Design review of a minibinder against Cell Wall Hydrolase

The target is Cell Wall Hydrolase from Syntrophorhabdus sp. PtaB.Bin047.

Target sequence: MPRRPAECFMKLDDTQLLALCIYGETGKRPVTGPQLGIAWCVMNRLKVLNQRVGEVTLRSVVLSSRQFPCFKEGNPNRLGLMAIACGWDKAFQRNKHLRECYRIAEGVMNGDLPDNVSGAIHYRRSKDQAPWPEAKELVAVIGDYEFYA

Starting binder sequence: MDEEARRRLRELLERLRRGDDLVPIRYDAGGVLKENADDPELADKLREVKRAWSDADEDRAAEVLEEAIR

Co-folded model of the target and the binder:
Amino acid sequence: MPRRPAECFMKLDDTQLLALCIYGETGKRPVTGPQLGIAWCVMNRLKVLNQRVGEVTLRSVVLSSRQFPCFKEGNPNRLGLMAIACGWDKAFQRNKHLRECYRIAEGVMNGDLPDNVSGAIHYRRSKDQAPWPEAKELVAVIGDYEFYA
Amino acid sequence: MDEEARRRLRELLERLRRGDDLVPIRYDAGGVLKENADDPELADKLREVKRAWSDADEDRAAEVLEEAIR
Repeated sequence: MPRRPAECFMKLDDTQLLALCIYGETGKRPVTGPQLGIAWCVMNRLKVLNQRVGEVTLRSVVLSSRQFPCFKEGNPNRLGLMAIACGWDKAFQRNKHLRECYRIAEGVMNGDLPDNVSGAIHYRRSKDQAPWPEAKELVAVIGDYEFYA
Repeated sequence: MDEEARRRLRELLERLRRGDDLVPIRYDAGGVLKENADDPELADKLREVKRAWSDADEDRAAEVLEEAIR
């Protein structure tokens, strides 16, 4: 089985990839506030890196950051994401939650949906009570999610 | 590139291998290479590391940074 899962993800355009990230990180519940926040964390990371070095791609933020567990090898949800990526048109037609994630991604990338997390570049679920190892500033709490600068 | 820049990149590679937060590491490593891009070899390394990141190839990205230090 020589096929690499990353190939399916690498073929997606930026809006599809951002939608898939939101979908994978928030599961199947339609929770618009946290989904928008996660999308803005990706865009805020992209902005910060581009200001410094230029020509940074959304793909490089989403796929190689290792901060999005849904894309990690061994995550049981990864196979579902690969199926979506490899069969996007059919998945989009059949999956209402994916279509909502896409609407959010599109609105964020077009500038139609505002940053609800004040420039945050990190987030965690509130139930993850482990101490944050780096000093980070909490800038938003939305639903079960905490967003940090 | 001067020795201070090499030292900064070595520290960033150690942080990368420790599993530290990737966003500051990429910001600073890309920054060091960009500050030294008057040297065509380091400009090439900057391009190569951005390409590796875009390909989701973290092993290659680390290799490029190691090559820049030599």

All structures and binding effects described here are computed estimates that only experiments could confirm.

Introduced into the starting binder, the first parent sequence, Lys50Ala produces no net change in predicted binding. Lys50, in the binder's third helix, hydrogen-bonds to the backbone of target Val53 and Gly54 and forms a salt bridge with target Glu55, whereas alanine only grazes Val53. New contacts elsewhere, including a salt bridge from binder Asp57 to target Arg4, may compensate. The mutation is not carried forward.

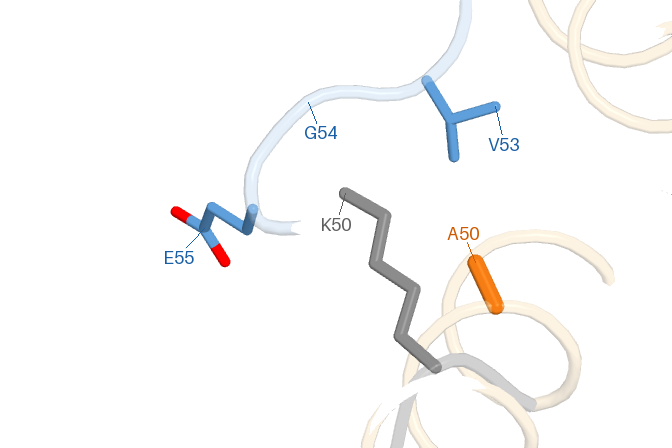
Lys50Ala beside target Val53, Gly54 and Glu55, with the old side chain in gray, the new one in orange and target residues in blue. Dashes in these pictures mark polar contacts in a single prediction; a bond that most other predictions lack is treated as absent in the text.

With Ser54Ala, the modelled hold of the binder on the target tightens. Ser54, also in the third helix, lies loosely against target Met10, Thr57, Arg59 and Ser60. Ala54 makes a backbone hydrogen bond to target Arg59, and binder Asp59 gains a salt bridge with target Arg3. Removing a hydroxyl that has no steady partner probably lets the helix seat better. This mutant becomes the parent sequence.

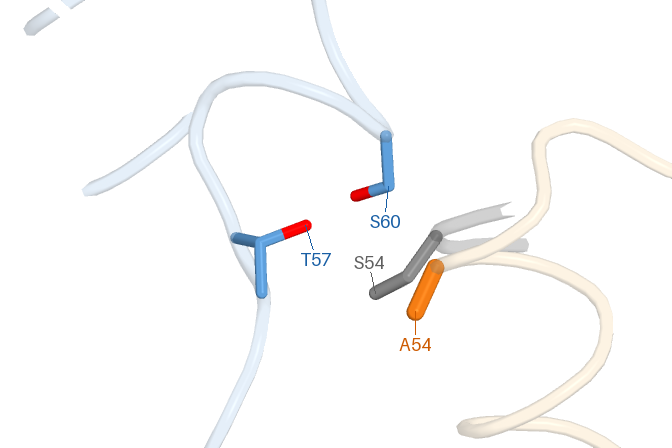
Ser54Ala with target Thr57 and Ser60.

For the Leu22Ser mutant, the predicted affinity declines. Leu22, in the binder's second helix, rests against target Arg66 and Gln67, while the shorter serine only brushes Ser64 and Gln67. Hydrogen bonds appear elsewhere, but apparently do not repay the lost packing and the loss of binder Asp59's salt bridge to target Arg3. Leucine stays for now.

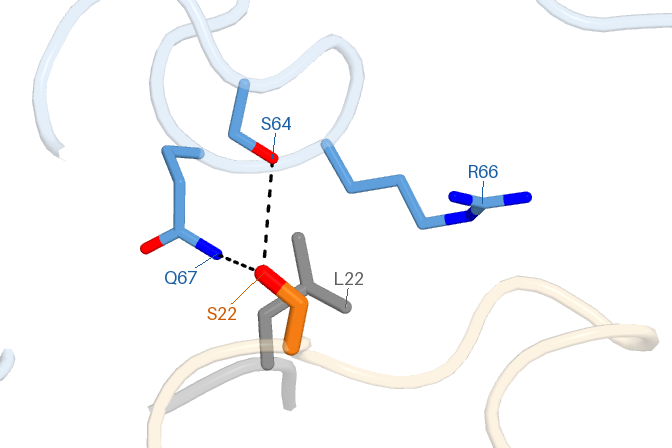
Leu22Ser with target Ser64, Arg66 and Gln67.

Introduced into the parent sequence, Leu22Tyr + Arg26His produces a large loss in predicted binding. Both positions lie in the second helix, where Leu22 meets target Arg66 and Gln67, and Arg26 lies along target Leu49 and hydrogen-bonds to the backbone of Ser60. The mutant has no reliable modelled placement. Tyrosine may be too bulky or histidine too short, but their effects cannot be separated, and neither is kept.

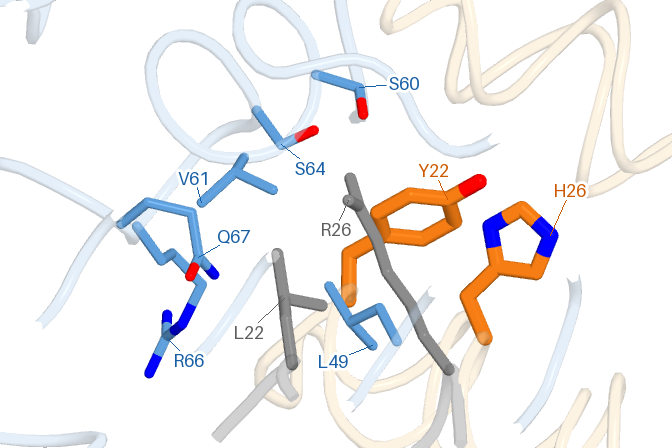
Leu22Tyr + Arg26His with target Leu49, Ser60, Arg66 and Gln67.

With Glu58Leu, the predicted hold on the target loosens sharply. Glu58, in the binder's fourth helix, hydrogen-bonds to target Ser64, which a leucine side chain cannot do. The resulting complex is too uncertain to interpret, but the loss suggests that this site needs a polar partner. Glutamate stays.

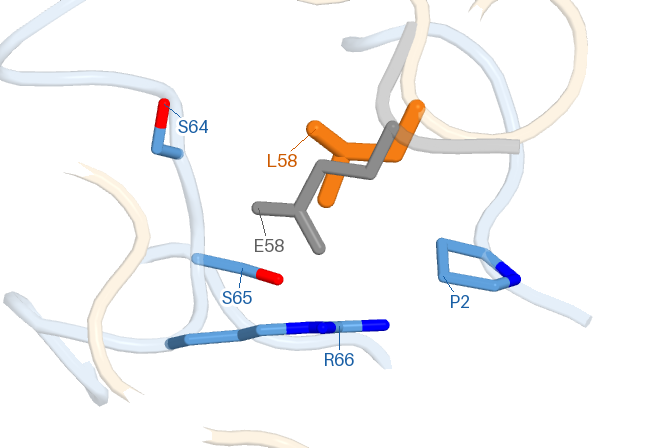
Glu58Leu with target Pro2, Ser64, Ser65 and Arg66.

For the Asp59Leu mutant, the computed affinity declines. Asp59, the next residue in the fourth helix, sits against target Arg3 and pairs with its positive charge. Leucine makes only glancing contact with target Pro2. The missing salt bridge is the likeliest cause, and the parent sequence keeps its aspartate.

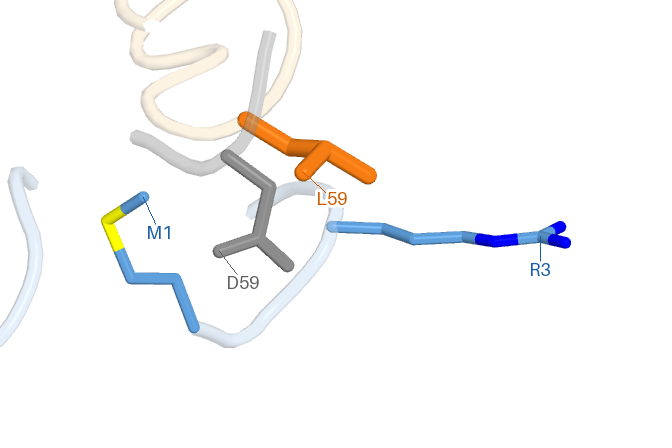
Asp59Leu with target Met1 and Arg3.

Introduced into the parent sequence, Leu22Ser + Val23Phe produces a gain in predicted binding. In the second helix, Ser22 trades leucine's packing for a hydrogen bond to target Gln67. Val23 touches target Arg45 and Leu49, and the larger phenylalanine extends that contact to Val48 and Ile121. Since Leu22Ser alone is unfavorable in the same parent, the ring's fuller coverage of this largely nonpolar patch probably drives the gain, although Val23Phe is not tested alone. Both mutations enter the parent sequence.

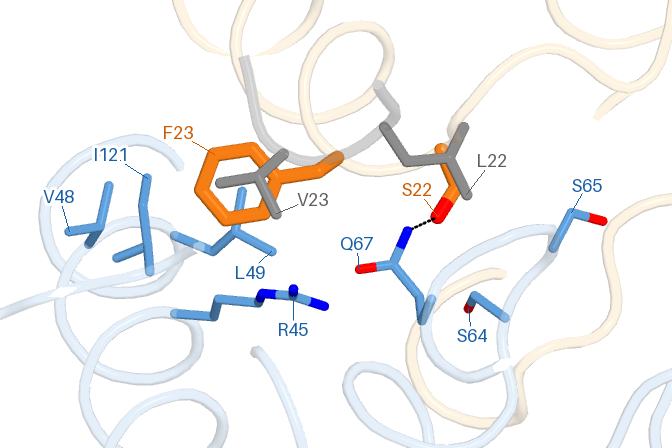
Leu22Ser + Val23Phe with target Arg45, Val48, Leu49, Gln67 and Ile121.

With Gly30Asp, the modelled hold on the target loosens. Position 30, in the second helix, only skims target Arg52 and Val53 with either residue, and aspartate forms no salt bridge to the arginine. Meanwhile, binder Phe23 shifts from target Arg45 and Val48 toward Gln67, and binder Ser22 loses its hydrogen bond. The added side chain seems to displace the helix, so glycine is retained.

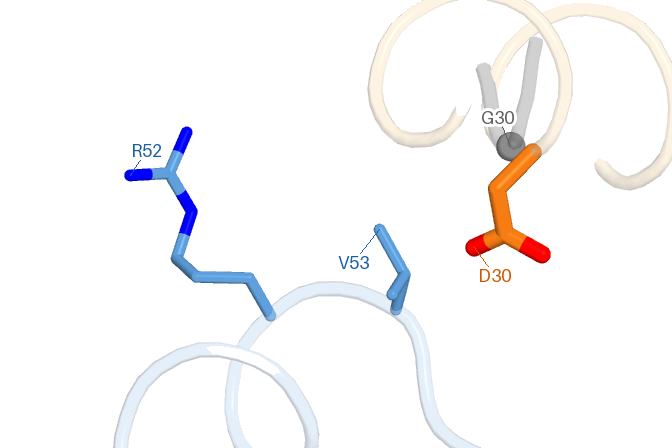
Gly30Asp with target Arg52 and Val53, the old binder laid onto the new pose.

For the Ala56Gly mutant, the predicted affinity declines. Ala56, in the loop between the binder's third and fourth helices, nestles against target Pro5 and Leu63. Glycine leaves only a faint contact with target Ser64. Removing the methyl group probably costs a small hydrophobic contact and may also make the loop more flexible. The mutation is dropped.

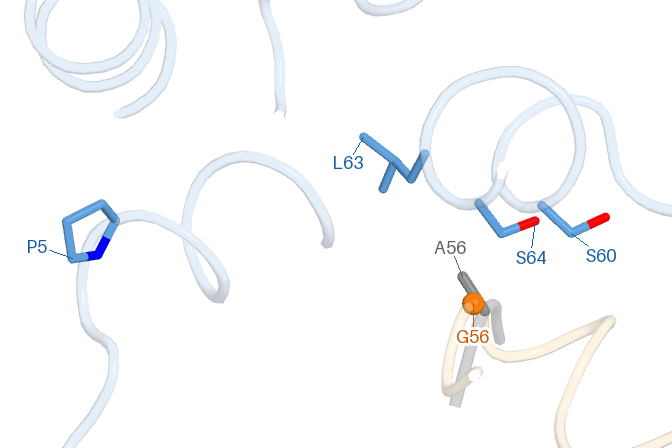
Ala56Gly with target Pro5, Ser60, Leu63 and Ser64.

Introduced into the parent sequence, Tyr27Trp produces a gain in computed binding. Tyr27, in the second helix, lies against target Val48 and Arg52, with a backbone hydrogen bond to the latter. Tryptophan preserves these contacts and also reaches target Leu49. Its broader ring plausibly covers more of the nonpolar surface while still lying beside the arginine. This mutant is the new parent sequence.

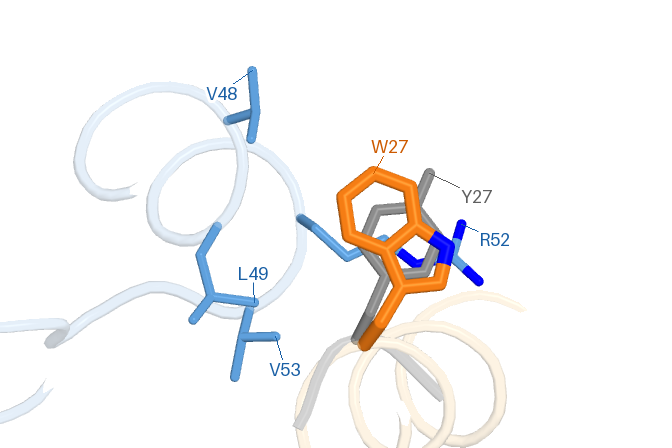
Tyr27Trp with target Val48, Leu49, Arg52 and Val53.

With Ala56Ile, the predicted hold on the target loosens. Isoleucine keeps the loop's contacts with target Pro5 and Leu63 and adds Met10, Arg59 and Ser60. However, binder Glu58 and Asp59 lose hydrogen bonds to the backbone of target Arg3, as though the extra bulk pushes them out of position. With glycine also unfavorable, alanine appears to be the size that fits, and it stays.

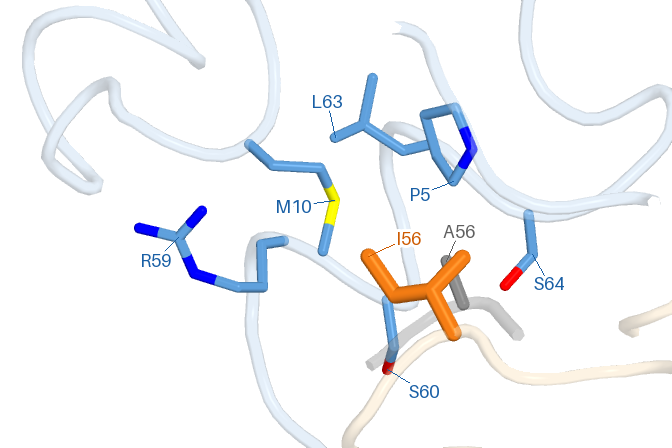
Ala56Ile with target Pro5, Met10, Arg59, Ser60 and Leu63.

For the Lys50Ala mutant, now made in the updated parent sequence, the predicted affinity holds steady. Here Lys50 leans on target Val53 and hydrogen-bonds to its backbone. Alanine gives up both interactions, while neighboring binder Arg51 comes into contact with target Glu55. The lysine again looks dispensable, but replacing it brings no benefit, so it remains.

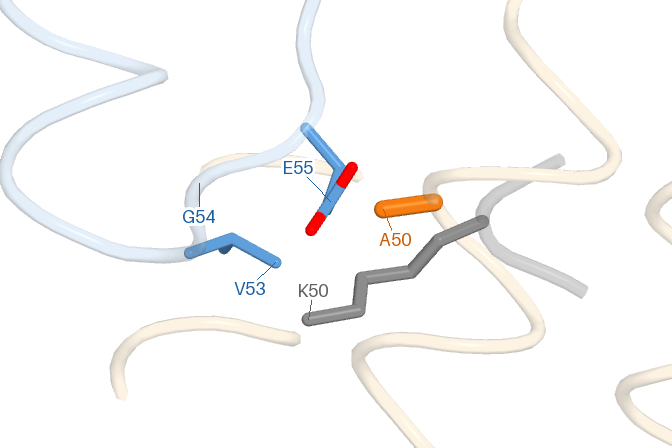
Lys50Ala with target Val53, Gly54 and Glu55.

Introduced into the parent sequence, Trp27Leu produces a large loss in predicted binding. Leucine still touches target Val48, Leu49 and Arg52, but the backbone hydrogen bond to Arg52 disappears, as does the distant salt bridge between binder Glu58 and target Arg3. Hydrophobicity alone seems insufficient here, and a broad aromatic face may be what positions the helix. Tryptophan is kept.

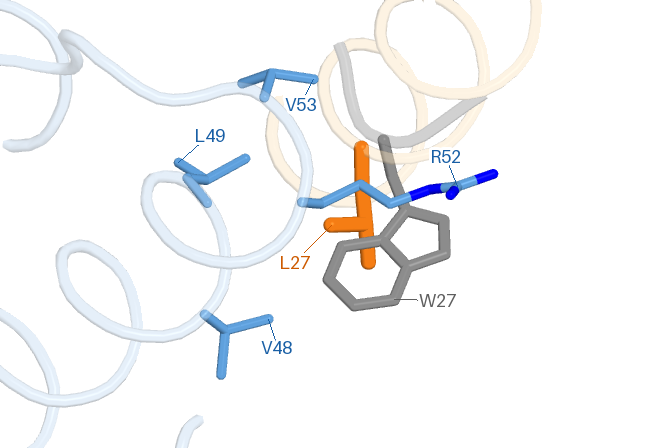
Trp27Leu with target Val48, Leu49, Arg52 and Val53.

With Ala37Pro + Glu58Leu, the modelled hold on the target loosens greatly, and the binder cannot be placed with confidence. Ala37 lies in a binder loop with no lasting target contact. Glu58, in this parent, forms a salt bridge and a backbone hydrogen bond with target Arg3 and hydrogen-bonds to target Ser65. The earlier Glu58Leu result suggests that leucine could account for the loss, though proline may contribute. Neither mutation is adopted.

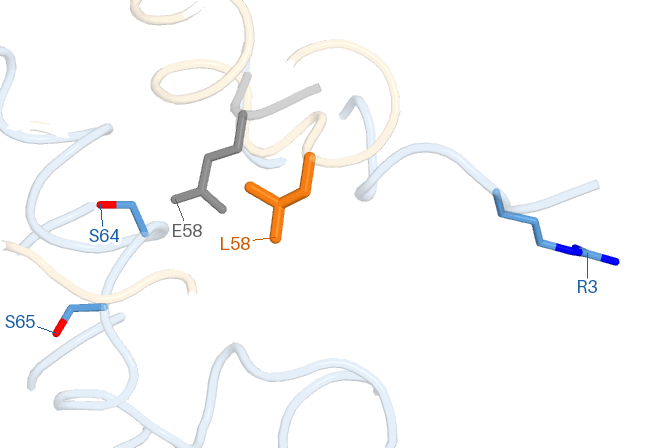
Glu58Leu with target Arg3, Ser64 and Ser65.

For the Lys34Arg mutant, the computed affinity holds steady. Lys34, in the second helix, puts a positive charge near target Arg52. Arginine adds some packing against that residue but retains the like charge, so any repulsion presumably persists. The parent sequence is unchanged.

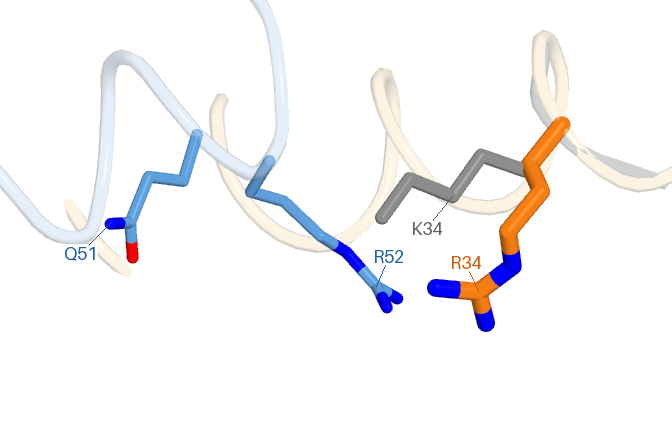
Lys34Arg with target Gln51 and Arg52.

Introduced into the parent sequence, Ala54Asn + Asp55Ala produces a large loss in predicted binding. In the third helix, Asn54 keeps alanine's backbone hydrogen bond to target Thr57 and adds bonds to Ser60 and to the backbone of Glu55 and Thr57. Binder position 55 hardly engages the target with either residue. Nearby, binder Lys50 and Ala56 lose their packing against target Val53 and Leu63, respectively. Crowding by asparagine is possible, but the contacts do not clearly explain so large a loss and neither mutation is isolated. Both are discarded.

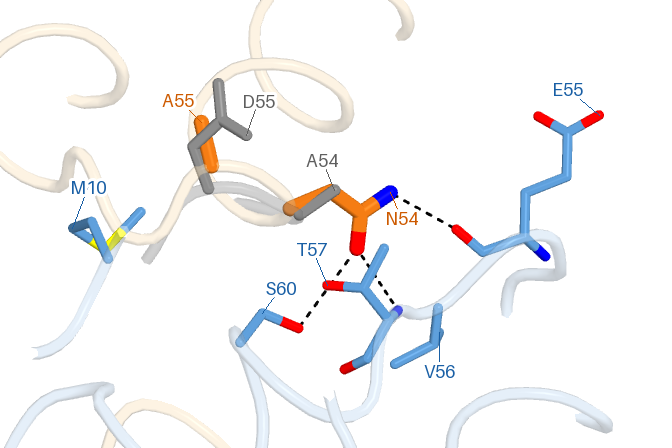
Ala54Asn + Asp55Ala with target Met10, Glu55, Thr57 and Ser60.

With Glu11Asp, the predicted hold on the target is unchanged. Position 11, in the binder's first helix, makes no consistent target contact with either residue, so shortening the side chain while keeping its charge would be expected to matter little. The mutation is not retained.

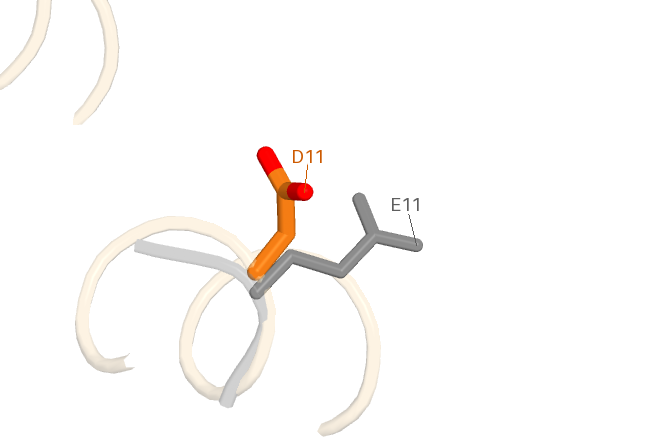
Glu11Asp, with no target residue close enough to be drawn.

For the Asp20Leu + Glu58Phe mutant, the predicted affinity declines steeply. Asp20, in a binder loop, only brushes target Ser65 and Arg66, and leucine there finds no steady partner. Phe58 keeps the backbone hydrogen bond to target Arg3 and rests against Ser64, but forfeits glutamate's salt bridge to Arg3 and its hydrogen bonds to Ser65. This agrees with the Glu58Leu results, although a share of the loss may belong to Asp20Leu. Neither is carried forward.

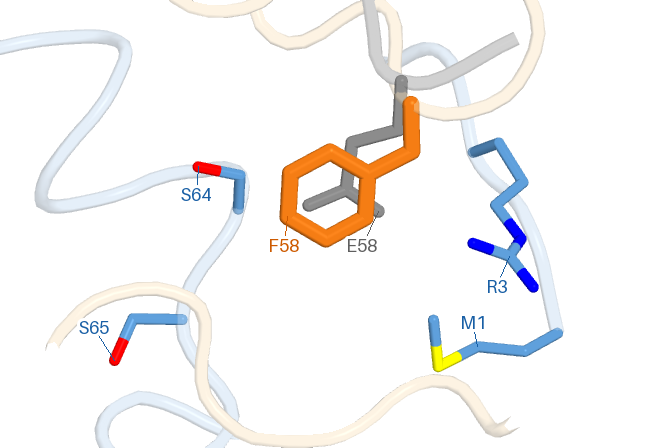
Glu58Phe with target Met1, Arg3, Ser64 and Ser65.

The best design is therefore the last parent sequence, carrying Leu22Ser + Val23Phe + Tyr27Trp + Ser54Ala. It is predicted to bind far better than the starting binder, and its interface is modelled with confidence.

Final binder sequence: MDEEARRRLRELLERLRRGDDSFPIRWDAGGVLKENADDPELADKLREVKRAWADADEDRAAEVLEEAIR

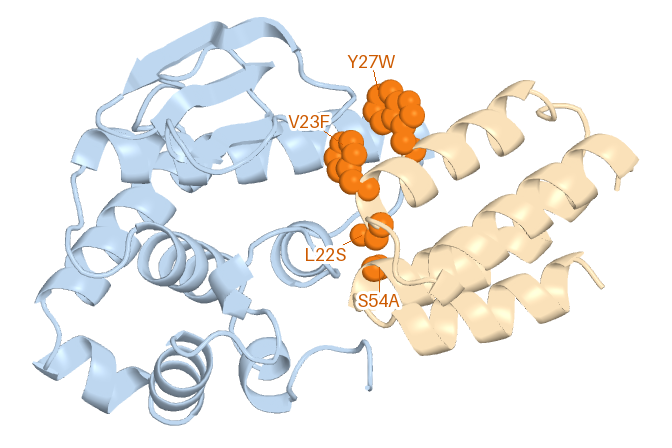
The whole final complex, with the target in pale blue, the binder in pale orange and the side chains that differ from the start as orange spheres.

Against this target, the predictions favor large aromatic side chains on the binder's second helix: phenylalanine at 23 against target Arg45 and Leu49, and tryptophan at 27 across target Val48, Leu49 and Arg52. Beside them, binder Ser22 and Arg26 hydrogen-bond to target Gln67 and Ser60, respectively, though the serine is favored only in combination with Phe23. The predictions also favor acidic residues facing the target's Arg3 and Arg4. Binder Glu58 pairs with Arg3 and bonds to Ser65, with Asp59 also engaging Arg3 and the untested Asp57 pairing with Arg4.

Elsewhere, small residues are preferred, with glycine at binder position 30 and alanine at 54 and 56, the last fitting against target Pro5 and Leu63. Binder positions 11, 34 and 50 tolerate the substitutions tried. The changes to avoid, on these predictions, are hydrophobic replacements at 58 or 59, leucine in place of the aromatic ring at 27, aspartate at 30, and either shrinking or enlarging Ala56. Extra contacts are not enough in themselves, since mutants that add them at one position while losing those nearby can be predicted to bind less well.